Student: How does a binder cover a patch of proline, alanine and leucine while also accommodating the charged lysines and arginines beside it? That is the problem at this site on a SirA family protein from Actinomycetota.

The target sequence, possibly one domain of the protein, is: MTDNVLTVDCSGLSCPEPALAAKKALTSTKSGIVEVLVDSTTSRDNVLRAGKRACWAGEALERDEGGFRVVFRK

The starting design, a 79-residue minibinder, is: SPGRRRRQREFLNLLVEFLADSIEDTAETEREARRLVDYHISWGIRNHAPNAPDFQRRIIRRLRRRGREAWARRLARAQ

A model of the two together, with the target as the first chain:
Amino acid sequence: MTDNVLTVDCSGLSCPEPALAAKKALTSTKSGIVEVLVDSTTSRDNVLRAGKRACWAGEALERDEGGFRVVFRK
Amino acid sequence: SPGRRRRQREFLNLLVEFLADSIEDTAETEREARRLVDYHISWGIRNHAPNAPDFQRRIIRRLRRRGREAWARRLARAQ
């Protein structure tokens, strides 16, 4: 199976929707790479916390086009 | 319809868990916890949740099940 990144595009969504979508994706994915796209630091932080509670190691990176890409690996 | 009610219940459960996590992880004062609850009740009413009192009861019950009796008591007292 190829190593595919699951991308959860939460652009345009506000608190709490990005964190809810991230939690759903991370709890339903066994392993691999999941990235979540968000527009605000509030959503970035909420998504990072959701990932930590789901036992996924996460890191947030600023996007060139604005906003954040939160990348989880497990 | 049964499908709609099931999706609403699943969404409510997910939101309640997120809110309980947020209180545990970020709130340092009763005021901060109250603001999180109030925001998410208001957001839920506008978007998905049909009943604000049921939503608050679920959050309080979830905090109690997590052993967060002090938080549960504080949030229940204001109502």

Tutor: Nonpolar surfaces favor burial, whereas charges need water or polar partners. Here the target's Pro16, Ala19 and Leu20 form the patch, and its Lys23, Lys24, Arg49 and Arg53 supply positive charge, all from helices. None of these binders has been made or assayed, so every structure and binding effect is a prediction.

Student: What does Phe18Tyr, in the binder's first helix, do?

Tutor: It is predicted to strengthen binding, and this variant becomes the template, the design that further mutations build on. Both rings rest against the target's Pro16, Ala19 and Leu20, though tyrosine gives up target Asn46. Binder Leu14 gains target Lys24 and binder Trp43 gains target Leu20, while binder Leu15 leaves target Pro16. The hydroxyl has no evident partner, so the benefit may come from this shifted packing.

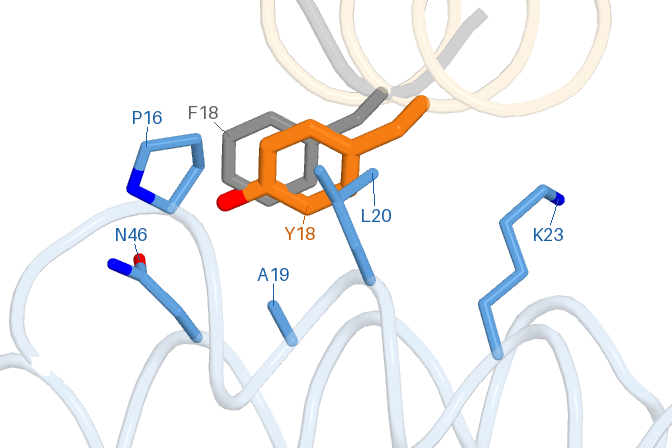
Phe18Tyr is shown with the old side chain gray, the new one orange, and target residues including Pro16, Ala19 and Leu20 blue. The close-ups each come from a single predicted structure, whose polar contacts are dashed; the description keeps to bonds found in a majority of the models.

Student: And Tyr18Val at the same position?

Tutor: That is a large predicted loss. Tyrosine covers the target's Pro16, Ala19 and Leu20, but with valine the binder has no reliable placement. Valine is nonpolar, yet probably too short to span the patch, and its branching suits helices poorly.

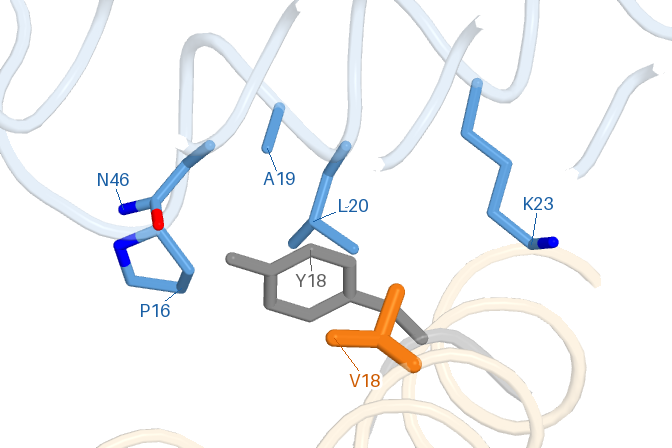
Tyr18Val is laid onto the template's pose beside target Pro16, Ala19 and Leu20.

Student: What about His40Leu with Trp43Lys, in the second helix?

Tutor: Together they are predicted to diminish binding sharply. In the template, both rings touch target Pro16, and the tryptophan also reaches target Glu17 and Leu20. No dependable complex emerges for the variant. Trading a broad ring for a charge may uncover the patch, but either mutation could be responsible.

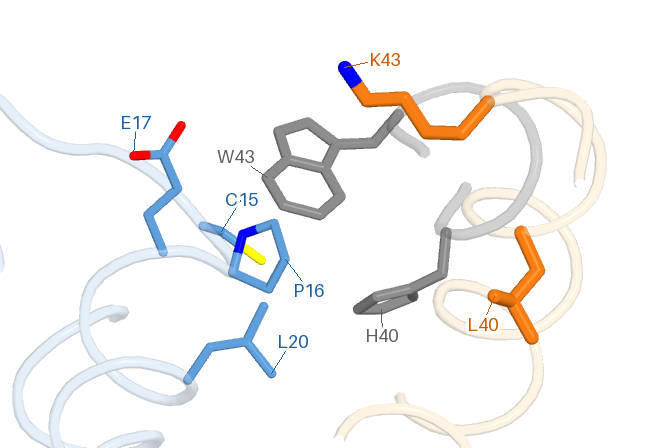
His40Leu and Trp43Lys are overlaid on the template's pose near target Cys15, Pro16, Glu17 and Leu20.

Student: How does Asp21Tyr with Tyr39Arg fare?

Tutor: Binding is predicted to weaken greatly. Binder Asp21, in the first helix, forms salt bridges with target Lys23 and Arg53, while binder Tyr39, in the second, hydrogen-bonds to the backbone of Cys15 in a target loop. The new contacts are uncertain, but removing an acid and adding a base plausibly suits this positive site badly.

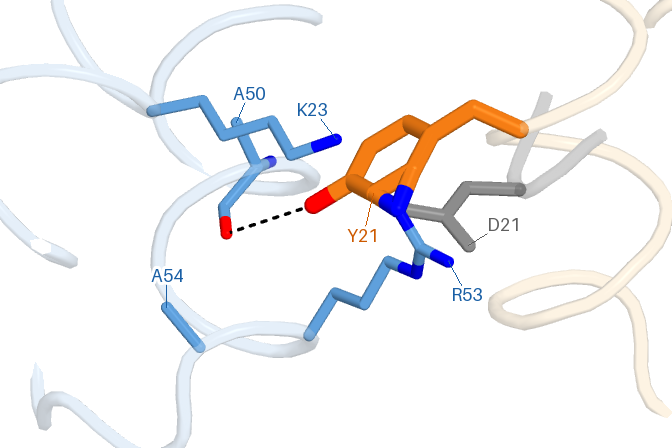
Asp21Tyr appears with target Lys23, Ala50, Arg53 and Ala54.

Student: Suppose the step is Tyr18Phe with Asp21Gln?

Tutor: The predicted loss is large, with no trustworthy binding arrangement. Phenylalanine restores the starting ring, which does fit the patch in the starting design. That casts suspicion on glutamine, which can hydrogen-bond but has no charge to offer target Lys23 and Arg53.

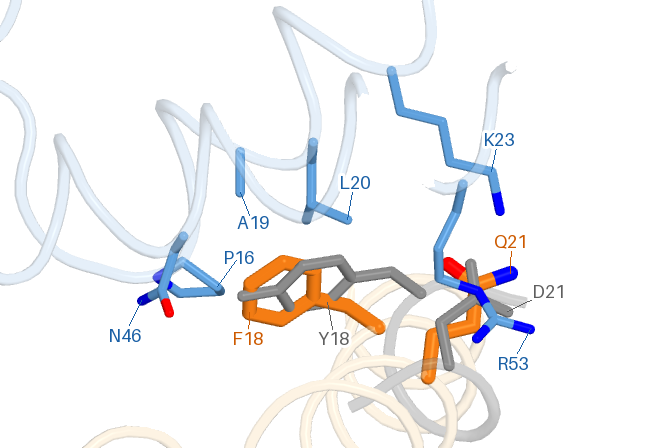
Tyr18Phe and Asp21Gln are drawn with target residues including Leu20, Lys23 and Arg53.

Student: What comes of Asp25Glu with Trp43Phe?

Tutor: They are predicted to weaken binding substantially. In the first helix, glutamate keeps aspartate's salt bridge to target Arg53 and adds contact with target Arg49. Phenylalanine retains target Pro16 and Glu17 but loses Leu20. The smaller ring may bury less of the patch, though these modest changes don't fully explain so large an effect.

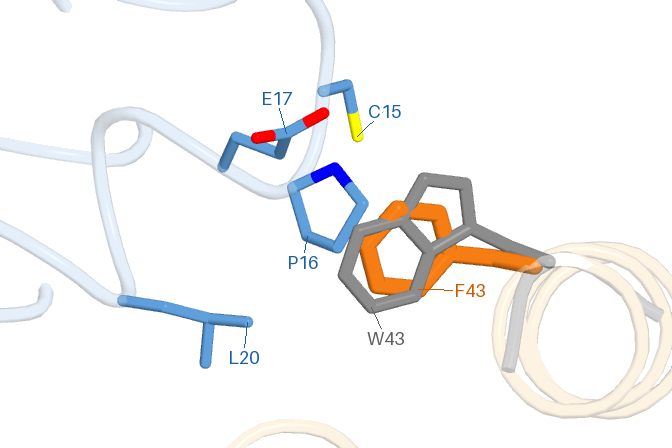
Trp43Phe is shown beside target Cys15, Pro16, Glu17 and Leu20.

Student: And Tyr18Asp with His40Val?

Tutor: This step brings a steep predicted loss. Both original rings lean on target Pro16, and the variant cannot be placed with confidence. Aspartate would put a charge against nonpolar surface, a likely cost, although valine's share cannot be separated.

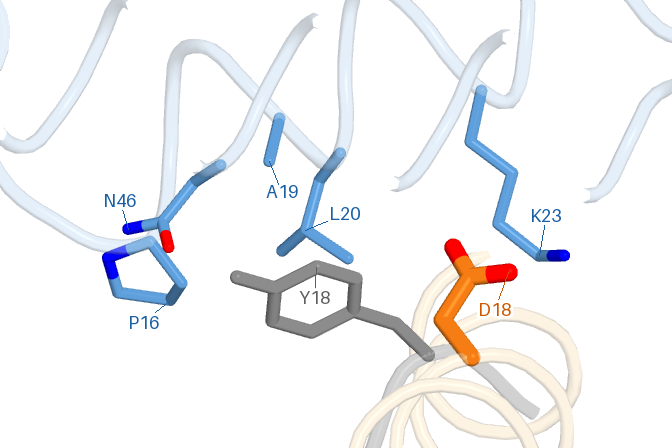
Tyr18Asp is laid onto the template's pose near target Pro16, Ala19 and Leu20.

Student: What happens with Glu17Asp and Asp25Tyr, both in the binder's first helix?

Tutor: The pair is predicted to diminish binding greatly. Binder Glu17 only grazes target Lys23, whereas binder Asp25 pairs with target Arg53. The variant's contacts are unresolved, but losing that salt bridge seems the likelier cause.

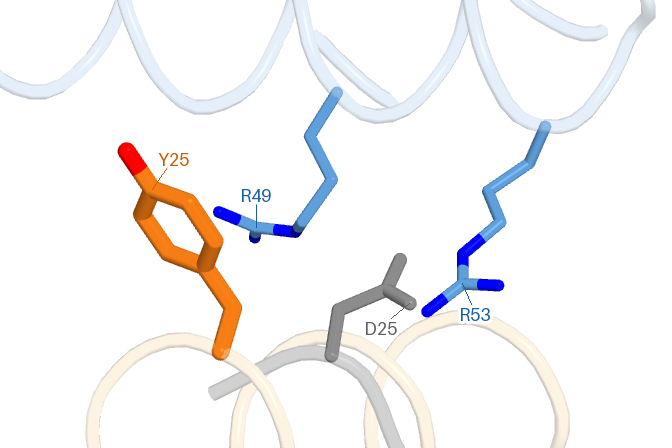
Asp25Tyr appears beside target Arg49 and Arg53.

Student: How about Tyr18Ala alone?

Tutor: It is predicted to weaken binding severely, leaving no convincing complex. Alanine favors helices, so the trouble is probably that a methyl group cannot replace a ring across the target's Pro16, Ala19 and Leu20. Lost coverage would explain valine too.

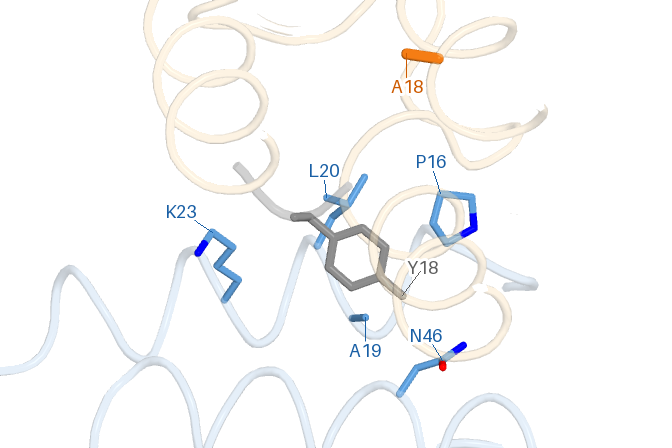
Tyr18Ala is overlaid on the template's pose with target Pro16, Ala19 and Leu20.

Student: What do Tyr18Arg and His40Gln do?

Tutor: They give a large predicted loss. Two rings on the target's nonpolar patch become flexible polar chains, and the binder's position is left in doubt. Arginine has length, but its charge may be unwelcome near target Lys23 and Arg49.

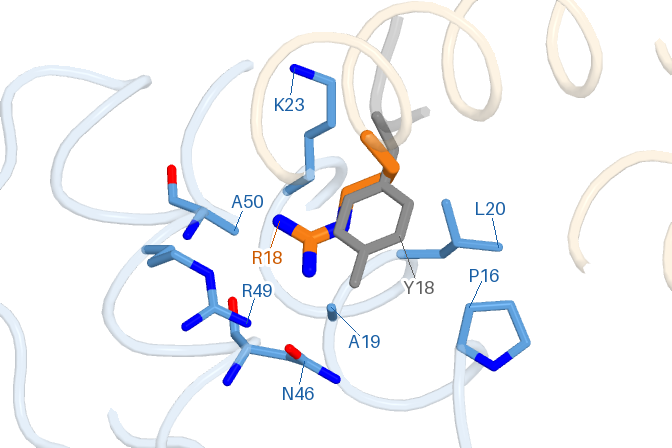
Tyr18Arg is set on the template's pose among target residues including Leu20, Lys23 and Arg49.

Student: And Glu17Met combined with Tyr18Val?

Tutor: Binding is predicted to diminish sharply, with no settled placement. Valine alone already does that, presumably by uncovering the patch. Methionine, replacing an acid that brushes target Lys23, provides no rescue.

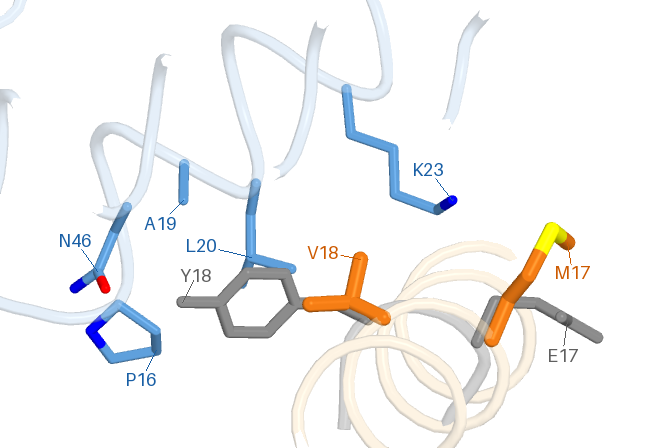
Glu17Met and Tyr18Val are laid onto the template's pose near target Ala19, Leu20 and Lys23.

Student: What about Phe11Thr with Tyr18His?

Tutor: That is a predicted loss, though milder than the others so far. In the first helix, threonine loses phenylalanine's contact with target Leu20, and binder Leu14 loses that residue too. Histidine keeps target Ala19 and Leu20 but exchanges Pro16 for Asn46. Binder Leu15 picks up target Pro16, and binder Glu17 settles against target Lys23. A ring at position 18 may preserve the arrangement while thinner coverage of target Leu20 exacts a price.

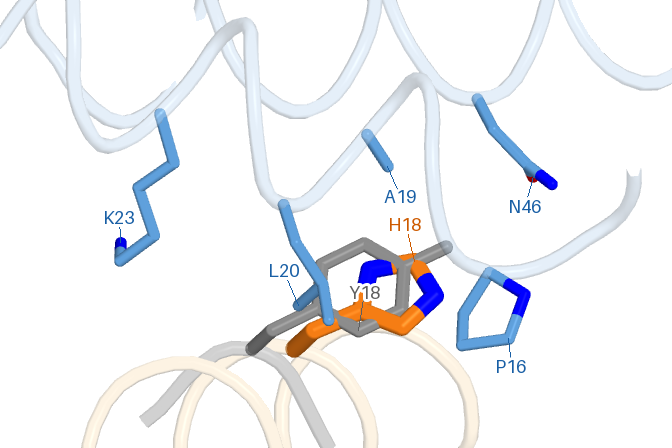
Tyr18His is shown with target Pro16, Ala19, Leu20, Lys23 and Asn46.

Student: How do Leu14Arg and Glu24Lys turn out?

Tutor: They are predicted to weaken binding greatly. On the template's first helix, Leu14 lies against target Leu20, Lys23 and Lys24, and Glu24 bridges to target Arg53. No reliable new contacts can be assigned, but both mutations would bring positive charges toward positive partners, suggesting repulsion.

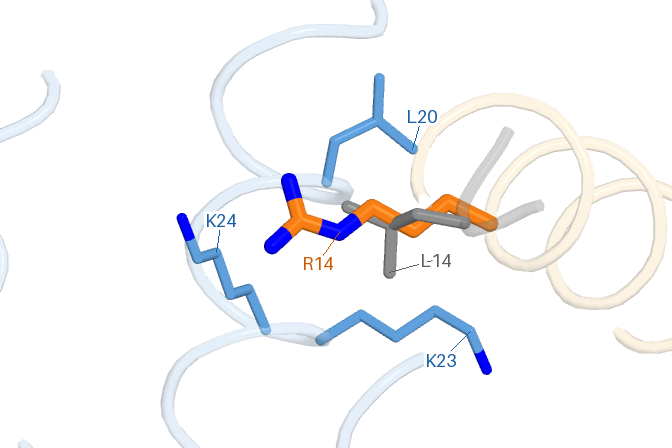
Leu14Arg is overlaid on the template's pose beside target Leu20, Lys23 and Lys24.

Student: And Leu14Lys with Asp21Ser?

Tutor: A heavy predicted loss follows, with the binding geometry uncertain. Leucine can nestle against the hydrocarbon stems of the target's lysines, whereas another lysine may repel them. Serine also cannot replace the salt bridges to target Lys23 and Arg53.

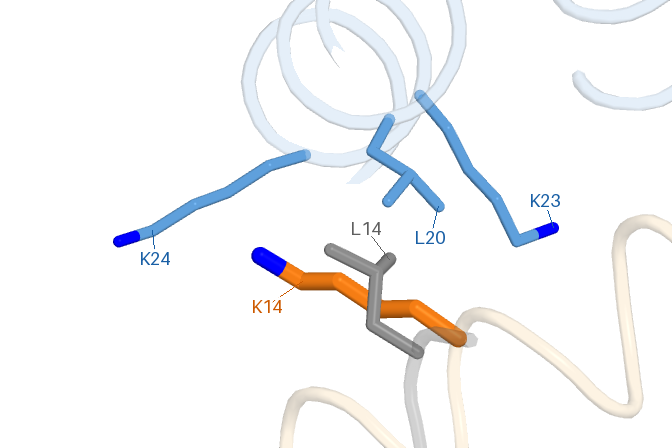
Leu14Lys is set on the template's pose near target Leu20, Lys23 and Lys24.

Student: What does Asp21Leu do by itself?

Tutor: It is predicted to diminish binding drastically. The acid between target Lys23 and Arg53 becomes a hydrocarbon, and no credible complex remains. This isolates position 21: leucine, like tyrosine, glutamine and serine, lacks the negative charge that seems to matter there.

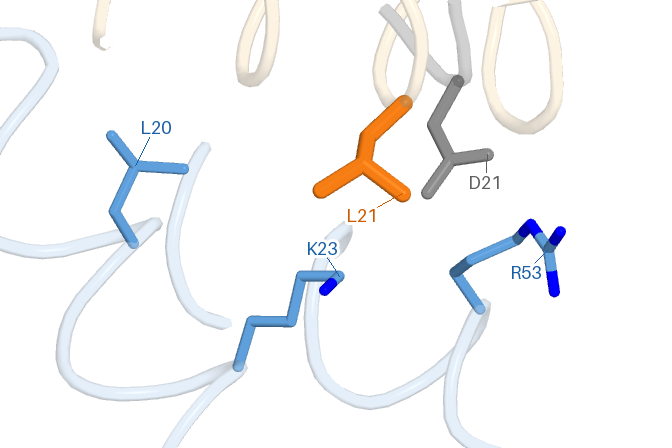
Asp21Leu appears with target Leu20, Lys23 and Arg53.

Student: What about Ser22Glu with Pro53Arg?

Tutor: This step is predicted to boost binding, and both mutations join Tyr18 in the template. Serine, in the first helix, has no steady partner, but the longer, charged glutamate lies along target Arg49 and forms a salt bridge with it. Binder position 53, in the third helix, makes no lasting target contact before or after. Binder Leu15 regains target Pro16, while binder Tyr39 loses target Cys15 and binder Trp43 loses target Leu20. The new bridge is the likeliest explanation, though neither mutation is isolated.

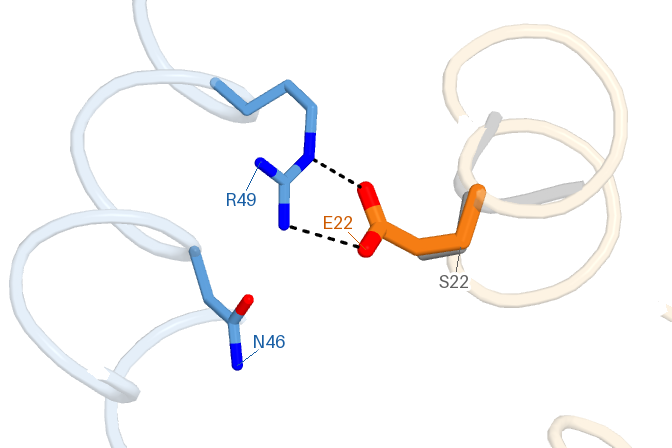
Ser22Glu is drawn beside target Asn46 and Arg49.

Student: And Glu17Asp with Gln56Thr?

Tutor: That is a predicted gain, and both enter the template. Where glutamate only skims target Lys23, aspartate rests against it and forms a salt bridge, perhaps because the shorter chain positions its charge better. Neither residue at binder position 56, in the third helix, steadily touches the target, although an indirect contribution is possible. Glu17Asp also appears in the earlier predicted loss with Asp25Tyr, which points toward the tyrosine there, albeit on a different template.

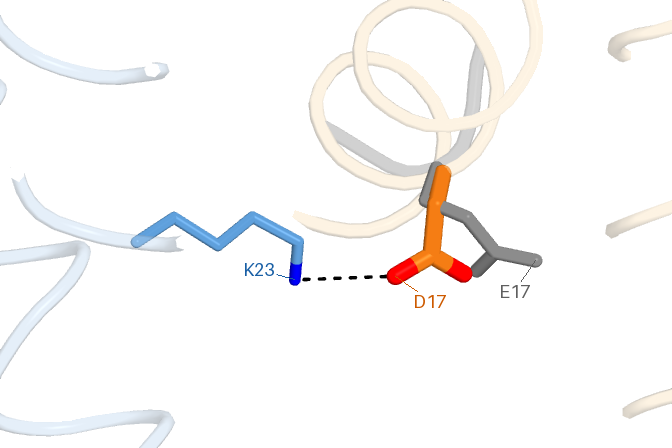
Glu17Asp is shown with target Lys23.

Student: Which design comes out best overall?

Tutor: The one carrying Glu17Asp, Phe18Tyr, Ser22Glu, Pro53Arg and Gln56Thr. It has a confidently modelled interface and is predicted to bind far better than the start.

Its sequence is: SPGRRRRQREFLNLLVDYLADEIEDTAETEREARRLVDYHISWGIRNHAPNARDFTRRIIRRLRRRGREAWARRLARAQ

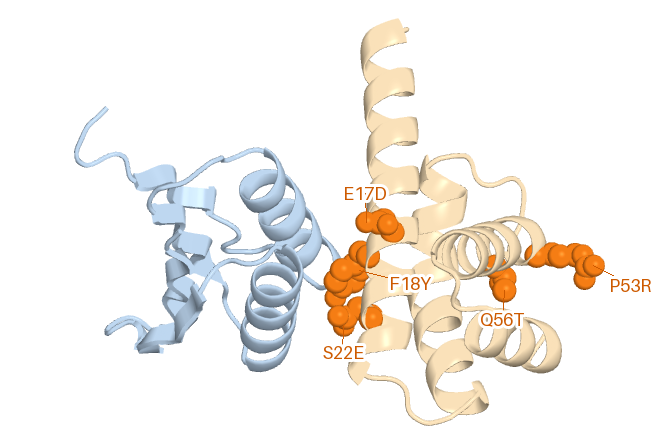
The whole final complex shows the target in pale blue and the binder in pale orange, with side chains that differ from the start as orange spheres.

Student: So what does this target want from a binder?

Tutor: The predictions favor a covered nonpolar patch with acids alongside. At binder position 18 they favor an aromatic ring, tyrosine best among those tried, over target Ala19 and Leu20. Binder Phe11, Leu14, Leu15, His40 and Trp43 complete the cover of target Pro16 and Leu20, though none is varied alone.

Among the binder's acids, Asp21 has the clearest support, bridging target Lys23 and Arg53. Binder Asp17 also pairs with target Lys23, binder Glu22 with target Arg49, and binder Glu24 and Asp25 with target Arg53. The predictions disfavor shrinking the rings, putting charges on the patch, removing the bridging acids, or facing the target's lysines and arginines with more positive charge.